# Designing a minibinder for a MATH domain

The target is the MATH domain of Speckle-type POZ protein-like from *Xenopus laevis*.

Target sequence: KFSYMWTINNFSFCREETGEVLKSSSFSSGPNDKLKWCLRVNPKGLDDESKDYLSLYLLLVSCPKNEVRAKFKFSLLNSKNEETKAMESQRAYRFVQGKDWGFKKYIRRDFLLDEANGLLPDDKLTLYCEV

Starting binder sequence: NEEEEIEKLVDELFDLFSEDDEEIDEEEGNKIFNKILKKAKKSKKRLNKFFNELEGFDKPSTSSEKASKLIEKYLKELRKLQ

This is the structural model for those sequences.
């Protein structure tokens, strides 16, 4: 079990269109874990169905075995540095190298961009992933 | 054991949902779904767990309209048993 935090600066200036993706740096659970992961986000959704949403995925970048099963949870950190808007996989999913799983409709863009919700302090979006 | 068998079947079903539309074999999906249903309907807890897993299914970054339609079909069938 491990976690990764990814802060995307100047989020309101992201010009990615629907289907375009931002990728995080790769991360792993520690020295004896050869699994490499990264996060993928579509600021304007994965496809036309999700264009009003931010889509968020966990990608298995490399794996020494044929497959790995993992449960995962995403959340955002608000202006008080508290976890909110958590979505957890309902089960362990089977990952192979190059496979991602996630939430196509993780959060509505209008909700995320509404300053009253406190999710973009200093125009920074902070994503938190637990595996 | 029965829980482990259901888990493997759900893996198969979700792998099928992650395929391209033209590669998705609807008949095979129905077969897998019915196997899961037979094993899960004996327990309200297992039936609810399967419903929640299917309702919360998170597609891979590749999009599939056929998978979405199959998921809606299977959810409708499960609602009849709740």
């Amino acid at each position: 079990k491990f976690s990764y935090m990814w802060t995307i600066n100047n989020f309101s200036f992201c010009r990615e269109e629907t289907g375009e993706v931002l990728k995080s740096s790769s991360f792993s659970s520690g020295p004896n874990d050869k699994l490499k992961w990264c996060l993928r986000v579509n600021p304007k959704g994965l496809d036309d169905e999700s264009k009003d949403y931010l889509s968020l995925y966990l990608l298995l970048v490399s794996c020494p075995k044929n497959e790995v099963r993992a449960k995962f949870k995403f959340s955002l950190l608000n202006s008080k540095n508290e976890e909110t808007k958590a979505m957890e996989s309902q089960r362990a999913y089977r990952f192979v190298q190059g496979k991602d799983w996630g939430f196509k409709k993780y959060i509505r863009r209008d909700f995320l961009l509404d300053e009253a919700n406190g999710l973009l302090p200093d125009d920074k979006l902070t994503l938190y992933c637990e595996v | 054991n029965e829980e482990e068998e259901i888990e493997k079947l759900v893996d198969e079903l979700f792998d099928l949902f992650s395929e391209d539309d033209e590669e998705i074999d609807e008949e095979e999906g129905n077969k897998i779904f019915n196997k899961i249903l037979k094993k899960a309907k004996k327990s309200k807890k297992r039936l609810n767990k399967f419903f929640n897993e299917l309702e919360g299914f998170d597609k891979p970054s590749t999009s599939s309209e056929k998978a979405s339609k199959l998921i809606e079909k299977y959810l409708k069938e499960l609602r009849k048993l709740q």

Every structure and binding outcome here is a computed prediction, and none comes from a measurement.

## Step 1: p.Pro60Asn

The change p.Pro60Asn ranks about level with the starting design, which remains the reference, meaning the best design so far. In a binder loop, Pro60 rests against target Lys99 and Trp101, whereas Asn60 hydrogen-bonds to target Asp100. The pose shifts, and binder Glu7 switches its salt bridge from target Arg69 to Arg91. These gains and losses may cancel.

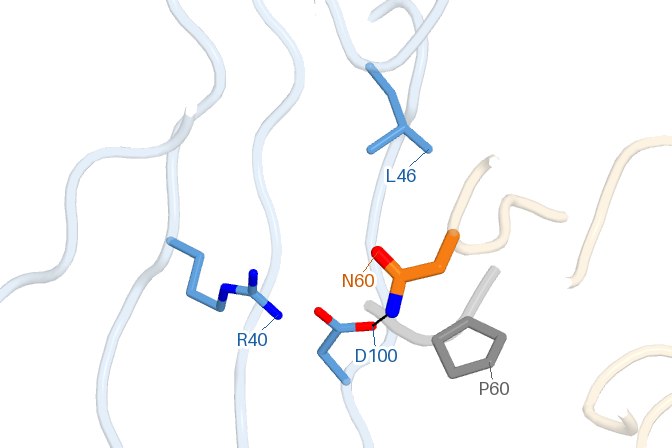
The change p.Pro60Asn, with the old binder overlaid on the new pose: old side chain gray, new one orange, and target Arg40, Leu46 and Asp100 blue. The close-ups each come from a single predicted structure, whose polar contacts are dashed; the text goes by what most predictions agree on, which may be fewer bonds.

## Step 2: p.Glu12Trp, p.Ser18Asp, p.Asp58His

Together, p.Glu12Trp, p.Ser18Asp and p.Asp58His rank lower and are dropped. In the reference, binder Glu12 grazes target Arg94, Ser18 hydrogen-bonds to target Lys99, and Asp58 lies against target Gly102 and Phe103. The variant cannot be placed reliably, so no new contact or single change can be blamed.

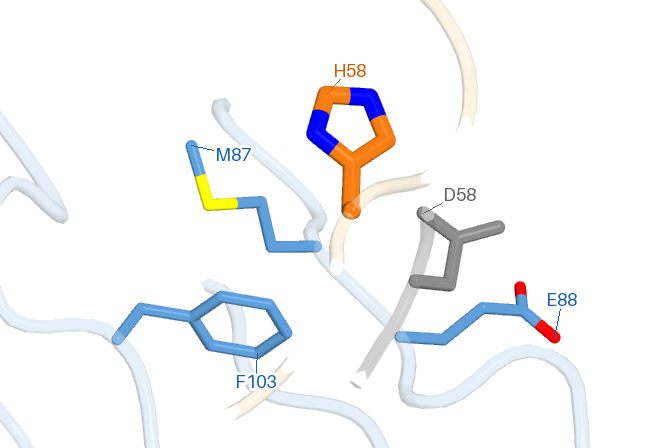
The change p.Asp58His beside target Met87, Glu88 and Phe103.

## Step 3: p.Ser61Ile

The calculation disfavors p.Ser61Ile, so serine stays. Binder Ser61 hydrogen-bonds to target Arg40 and Asp100 and touches target Tyr57. Isoleucine removes the hydroxyl and adds branched bulk, plausibly a poor match for this polar site, although the new pose is too uncertain to confirm that.

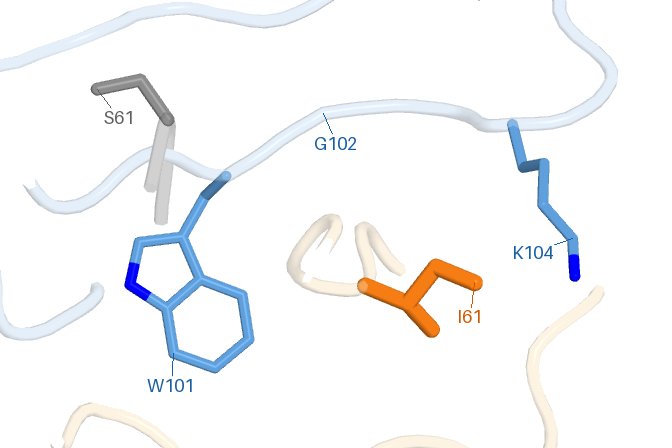
The change p.Ser61Ile with target Trp101, Gly102 and Lys104.

## Step 4: p.Glu53Asp

The change p.Glu53Asp is predicted to improve binding and enters the reference. At this position in binder helix 3, both acids lie against target Arg91 and form a salt bridge with it. Aspartate is one methylene shorter and may lose less freedom on pairing, but the contacts alone do not explain the gain.

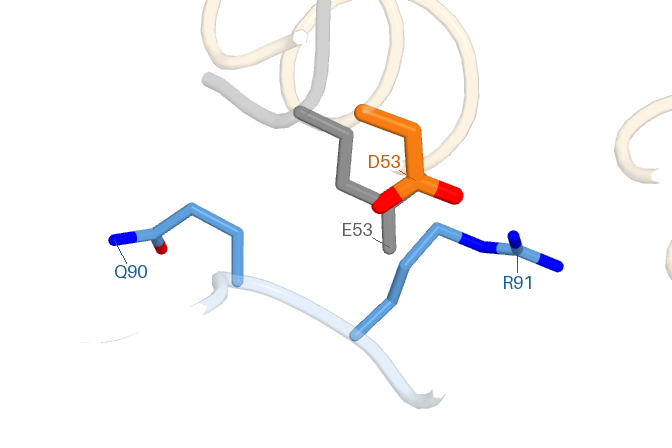
The change p.Glu53Asp next to target Gln90 and Arg91.

## Step 5: p.Thr62Pro, p.Ser68Asp, p.Ile71Ala

With p.Thr62Pro, p.Ser68Asp and p.Ile71Ala, the design is predicted to bind more weakly, and the reference stands. None of the replaced residues touches the target consistently. Now loop residue Pro62 meets target Trp101, while in binder helix 4, Asp68 pairs with target Lys104 but approaches target Asp47, and Ala71 stays unengaged. Repulsion between the acids, lost helix packing or the accompanying pose shift could each contribute.

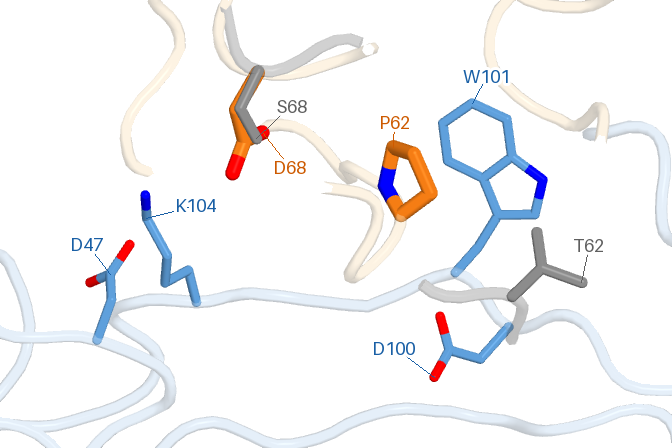
The changes p.Thr62Pro and p.Ser68Asp among target Asp47, Asp100, Trp101 and Lys104.

## Step 6: p.Asp53Gln

The change p.Asp53Gln is predicted to impair binding, so Asp53 is retained. Neutral glutamine gives up the salt bridge to target Arg91 and finds no lasting partner, and the pose shifts. Since both aspartate and glutamate make that bridge, negative charge appears useful here.

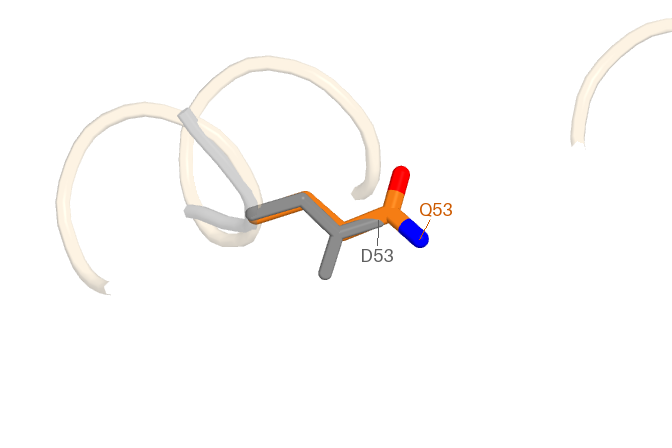
The change p.Asp53Gln, with no target residue near enough to draw.

## Step 7: p.Ser63Asn

The variant carrying p.Ser63Asn ranks lower and is set aside. Binder Ser63 only brushes target Lys104, whereas Asn63 sits against target Asp47. Elsewhere some contacts form, but binder Asp53 and Phe57 lose their packing on target Arg91 and Tyr93, respectively. The cost may therefore arise outside the loop.

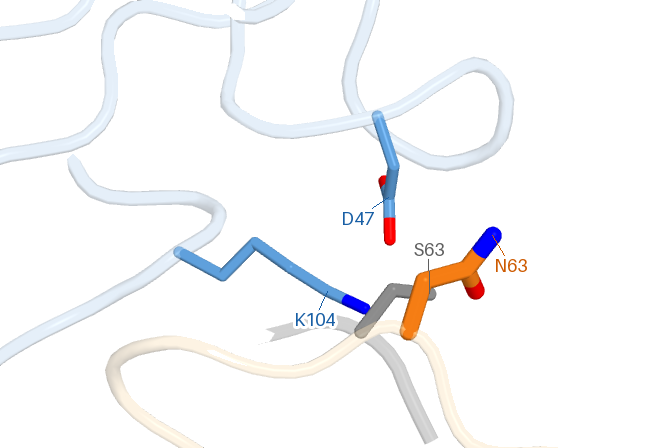
The change p.Ser63Asn near target Asp47 and Lys104.

## Step 8: p.Asp58Ser

Predicted binding is essentially unchanged by p.Asp58Ser, and the reference keeps Asp58. The binder's aspartate leans on target Phe103, while serine contacts target Tyr93 and hydrogen-bonds to the backbone of target Gly102. Added hydrogen bonds need not help, perhaps because they replace similar bonds to water.

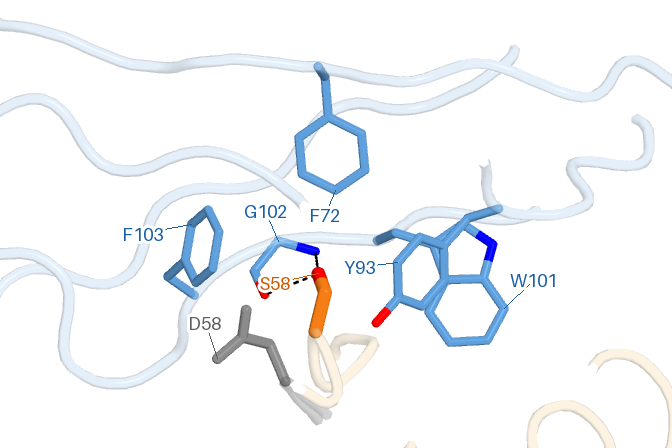
The change p.Asp58Ser with target Tyr93, Gly102, Phe103 and their neighbors.

## Step 9: p.Pro60Leu

With p.Pro60Leu, the design is predicted to bind more tightly and becomes the reference. Binder Pro60 touches only target Trp101 at this stage, whereas leucine reaches target Phe72, Ser89, Tyr93 and Phe103. Burying a longer nonpolar side chain among these mostly aromatic residues probably supplies a benefit that polar asparagine does not.

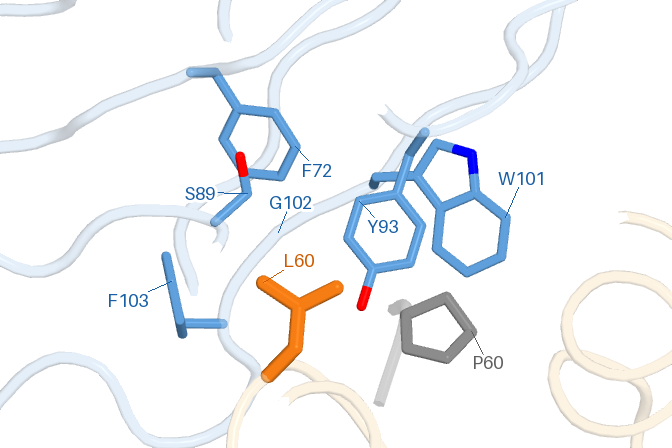
The change p.Pro60Leu among target residues including Phe72, Ser89, Tyr93 and Phe103.

## Step 10: p.Glu12Gln, p.Ser18Leu, p.Ser63Glu

The combination of p.Glu12Gln, p.Ser18Leu and p.Ser63Glu ranks far lower and is discarded. Binder position 12 loses its faint contact with target Arg94. Leu18 preserves packing against target Trp101 but forfeits serine's hydrogen bond to target Lys99. Glu63, replacing a scarcely engaged serine, touches target Leu46 and brings negative charge near target Asp100. The lost bond and new repulsion are plausible causes, though neither is isolated.

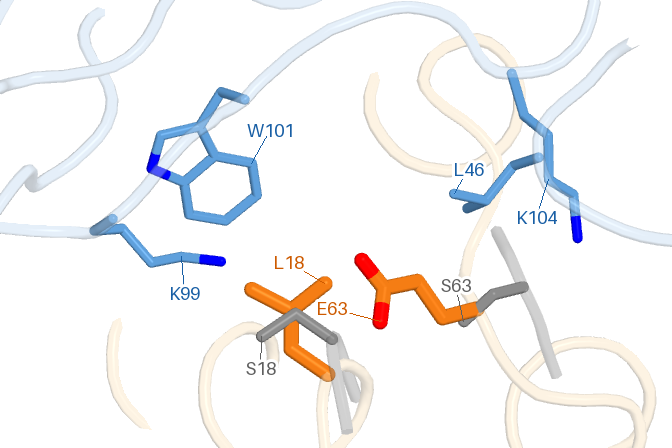
The changes p.Ser18Leu and p.Ser63Glu with target Leu46, Lys99, Trp101 and Lys104.

## Step 11: p.Lys45Glu, p.Asp58Leu, p.Thr62Pro

The combination of p.Lys45Glu, p.Asp58Leu and p.Thr62Pro ranks far higher, and all three join the reference. Binder positions 45 and 58 lack stable target contacts both before and after. Position 62 trades a backbone hydrogen bond with target Lys104 for packing against target Trp101, while binder Glu7 moves from target Arg69 to Arg91.

Proline can stiffen a loop and stack on an aromatic ring. However, it also appears in the disfavored step 5, on a different background, so the credit belongs to the set.

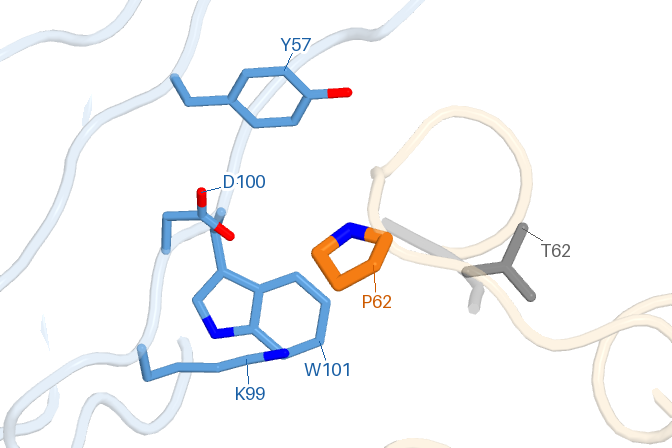
The change p.Thr62Pro beside target Tyr57, Lys99, Asp100 and Trp101.

## Step 12: p.Phe14Met

The change p.Phe14Met leaves the ranking about the same and is not adopted. In binder helix 1, Phe14 lies against target Arg91 and Tyr93. Methionine keeps only the Tyr93 contact, and binder Asp11 loses its salt bridge to target Arg69. Nonpolar contact with the tyrosine may be enough here, even without a ring.

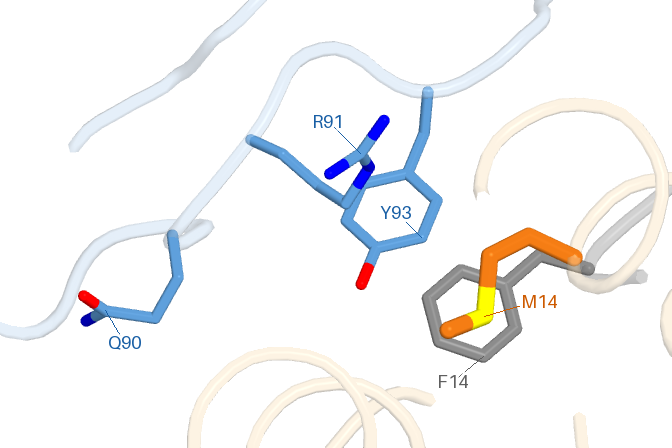
The change p.Phe14Met near target Gln90, Arg91 and Tyr93.

## Step 13: p.Leu60Lys

The calculation strongly disfavors p.Leu60Lys, so leucine remains. In the reference, binder Leu60 nestles against target Tyr93, Trp101 and Phe103. Lysine merely skims target Met87 and Phe103, and the binder adopts a different pose. The likely reason is the cost of burying a charge in this nonpolar patch.

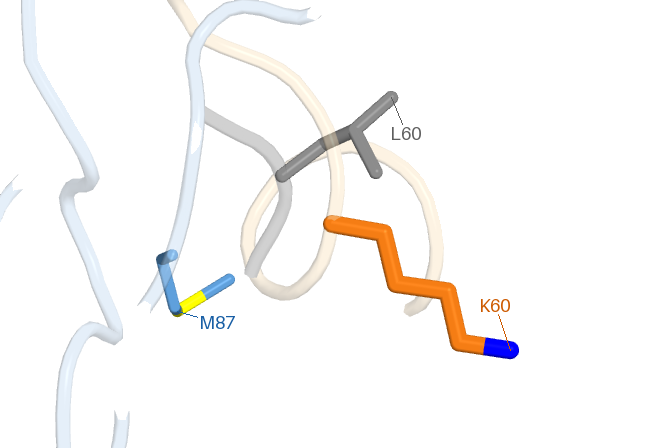
The change p.Leu60Lys with target Met87.

## Step 14: p.Glu7Tyr, p.Val10Glu, p.Asp15Trp

With p.Glu7Tyr, p.Val10Glu and p.Asp15Trp, all in binder helix 1, the design is predicted to bind far more weakly, and the reference holds. Tyr7 packs against target Arg69 and Arg91, and Trp15 against target Arg94, Val96 and Lys99, but both positions surrender salt bridges. Glu10 replaces valine's packing with a bridge to target Arg91, while binder Asp53 loses its own. Added aromatic contact apparently cannot offset the disturbed charge network, though individual effects are unresolved.

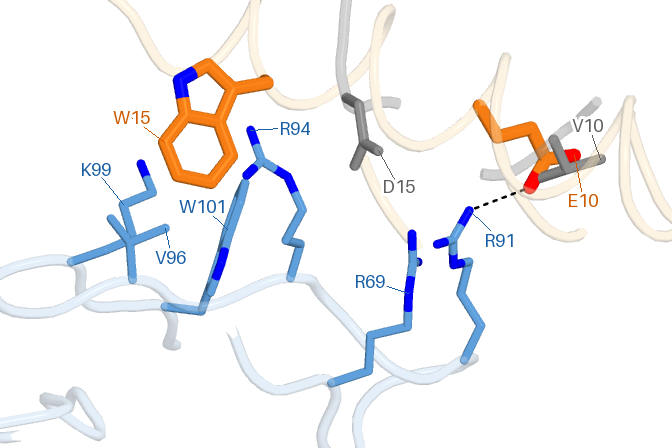
The changes p.Asp15Trp and p.Val10Glu with target residues including Arg69, Arg91, Arg94 and Val96.

## The overall best design

The design from step 11 is the best overall and ranks far higher than the start, with a confidently predicted interface. It carries p.Lys45Glu, p.Glu53Asp, p.Asp58Leu, p.Pro60Leu and p.Thr62Pro.

Final binder sequence: NEEEEIEKLVDELFDLFSEDDEEIDEEEGNKIFNKILKKAKKSKERLNKFFNDLEGFLKLSPSSEKASKLIEKYLKELRKLQ

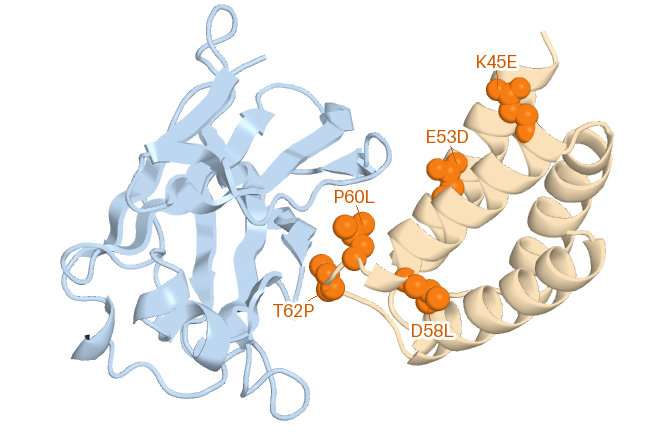
The whole final complex, with the target pale blue, the binder pale orange and side chains that differ from the start as orange spheres.

## What this target wants from a binder

The predictions favor acids facing target Arg69 and Arg91, supplied by binder Glu7, Asp11, Asp15 and Asp53. Position 53 has the clearest evidence, with aspartate ranking above both glutamate and glutamine. Binder Val10 adds nonpolar contact with target Arg91.

They also favor nonpolar side chains over target Tyr93, Trp101 and Phe103. Leucine is the best residue tried at binder position 60, supported by binder Phe57 and Phe14, the latter replaceable by methionine. Binder Pro62 covers target Trp101, but is favored only as part of a set with binder Glu45 and Leu58. Serine is preferred in the binder loop at position 63 and at position 61, which hydrogen-bonds to target Tyr57 and, through its backbone, to target Gly102.

On the binder, the predictions argue against lysine at 60, isoleucine at 61, asparagine at 63 and glutamine at 53. Less certainly, because the changes come in groups, they disfavor exchanging the arginine-facing acids for aromatics or placing new acids beside target Asp47 or Asp100.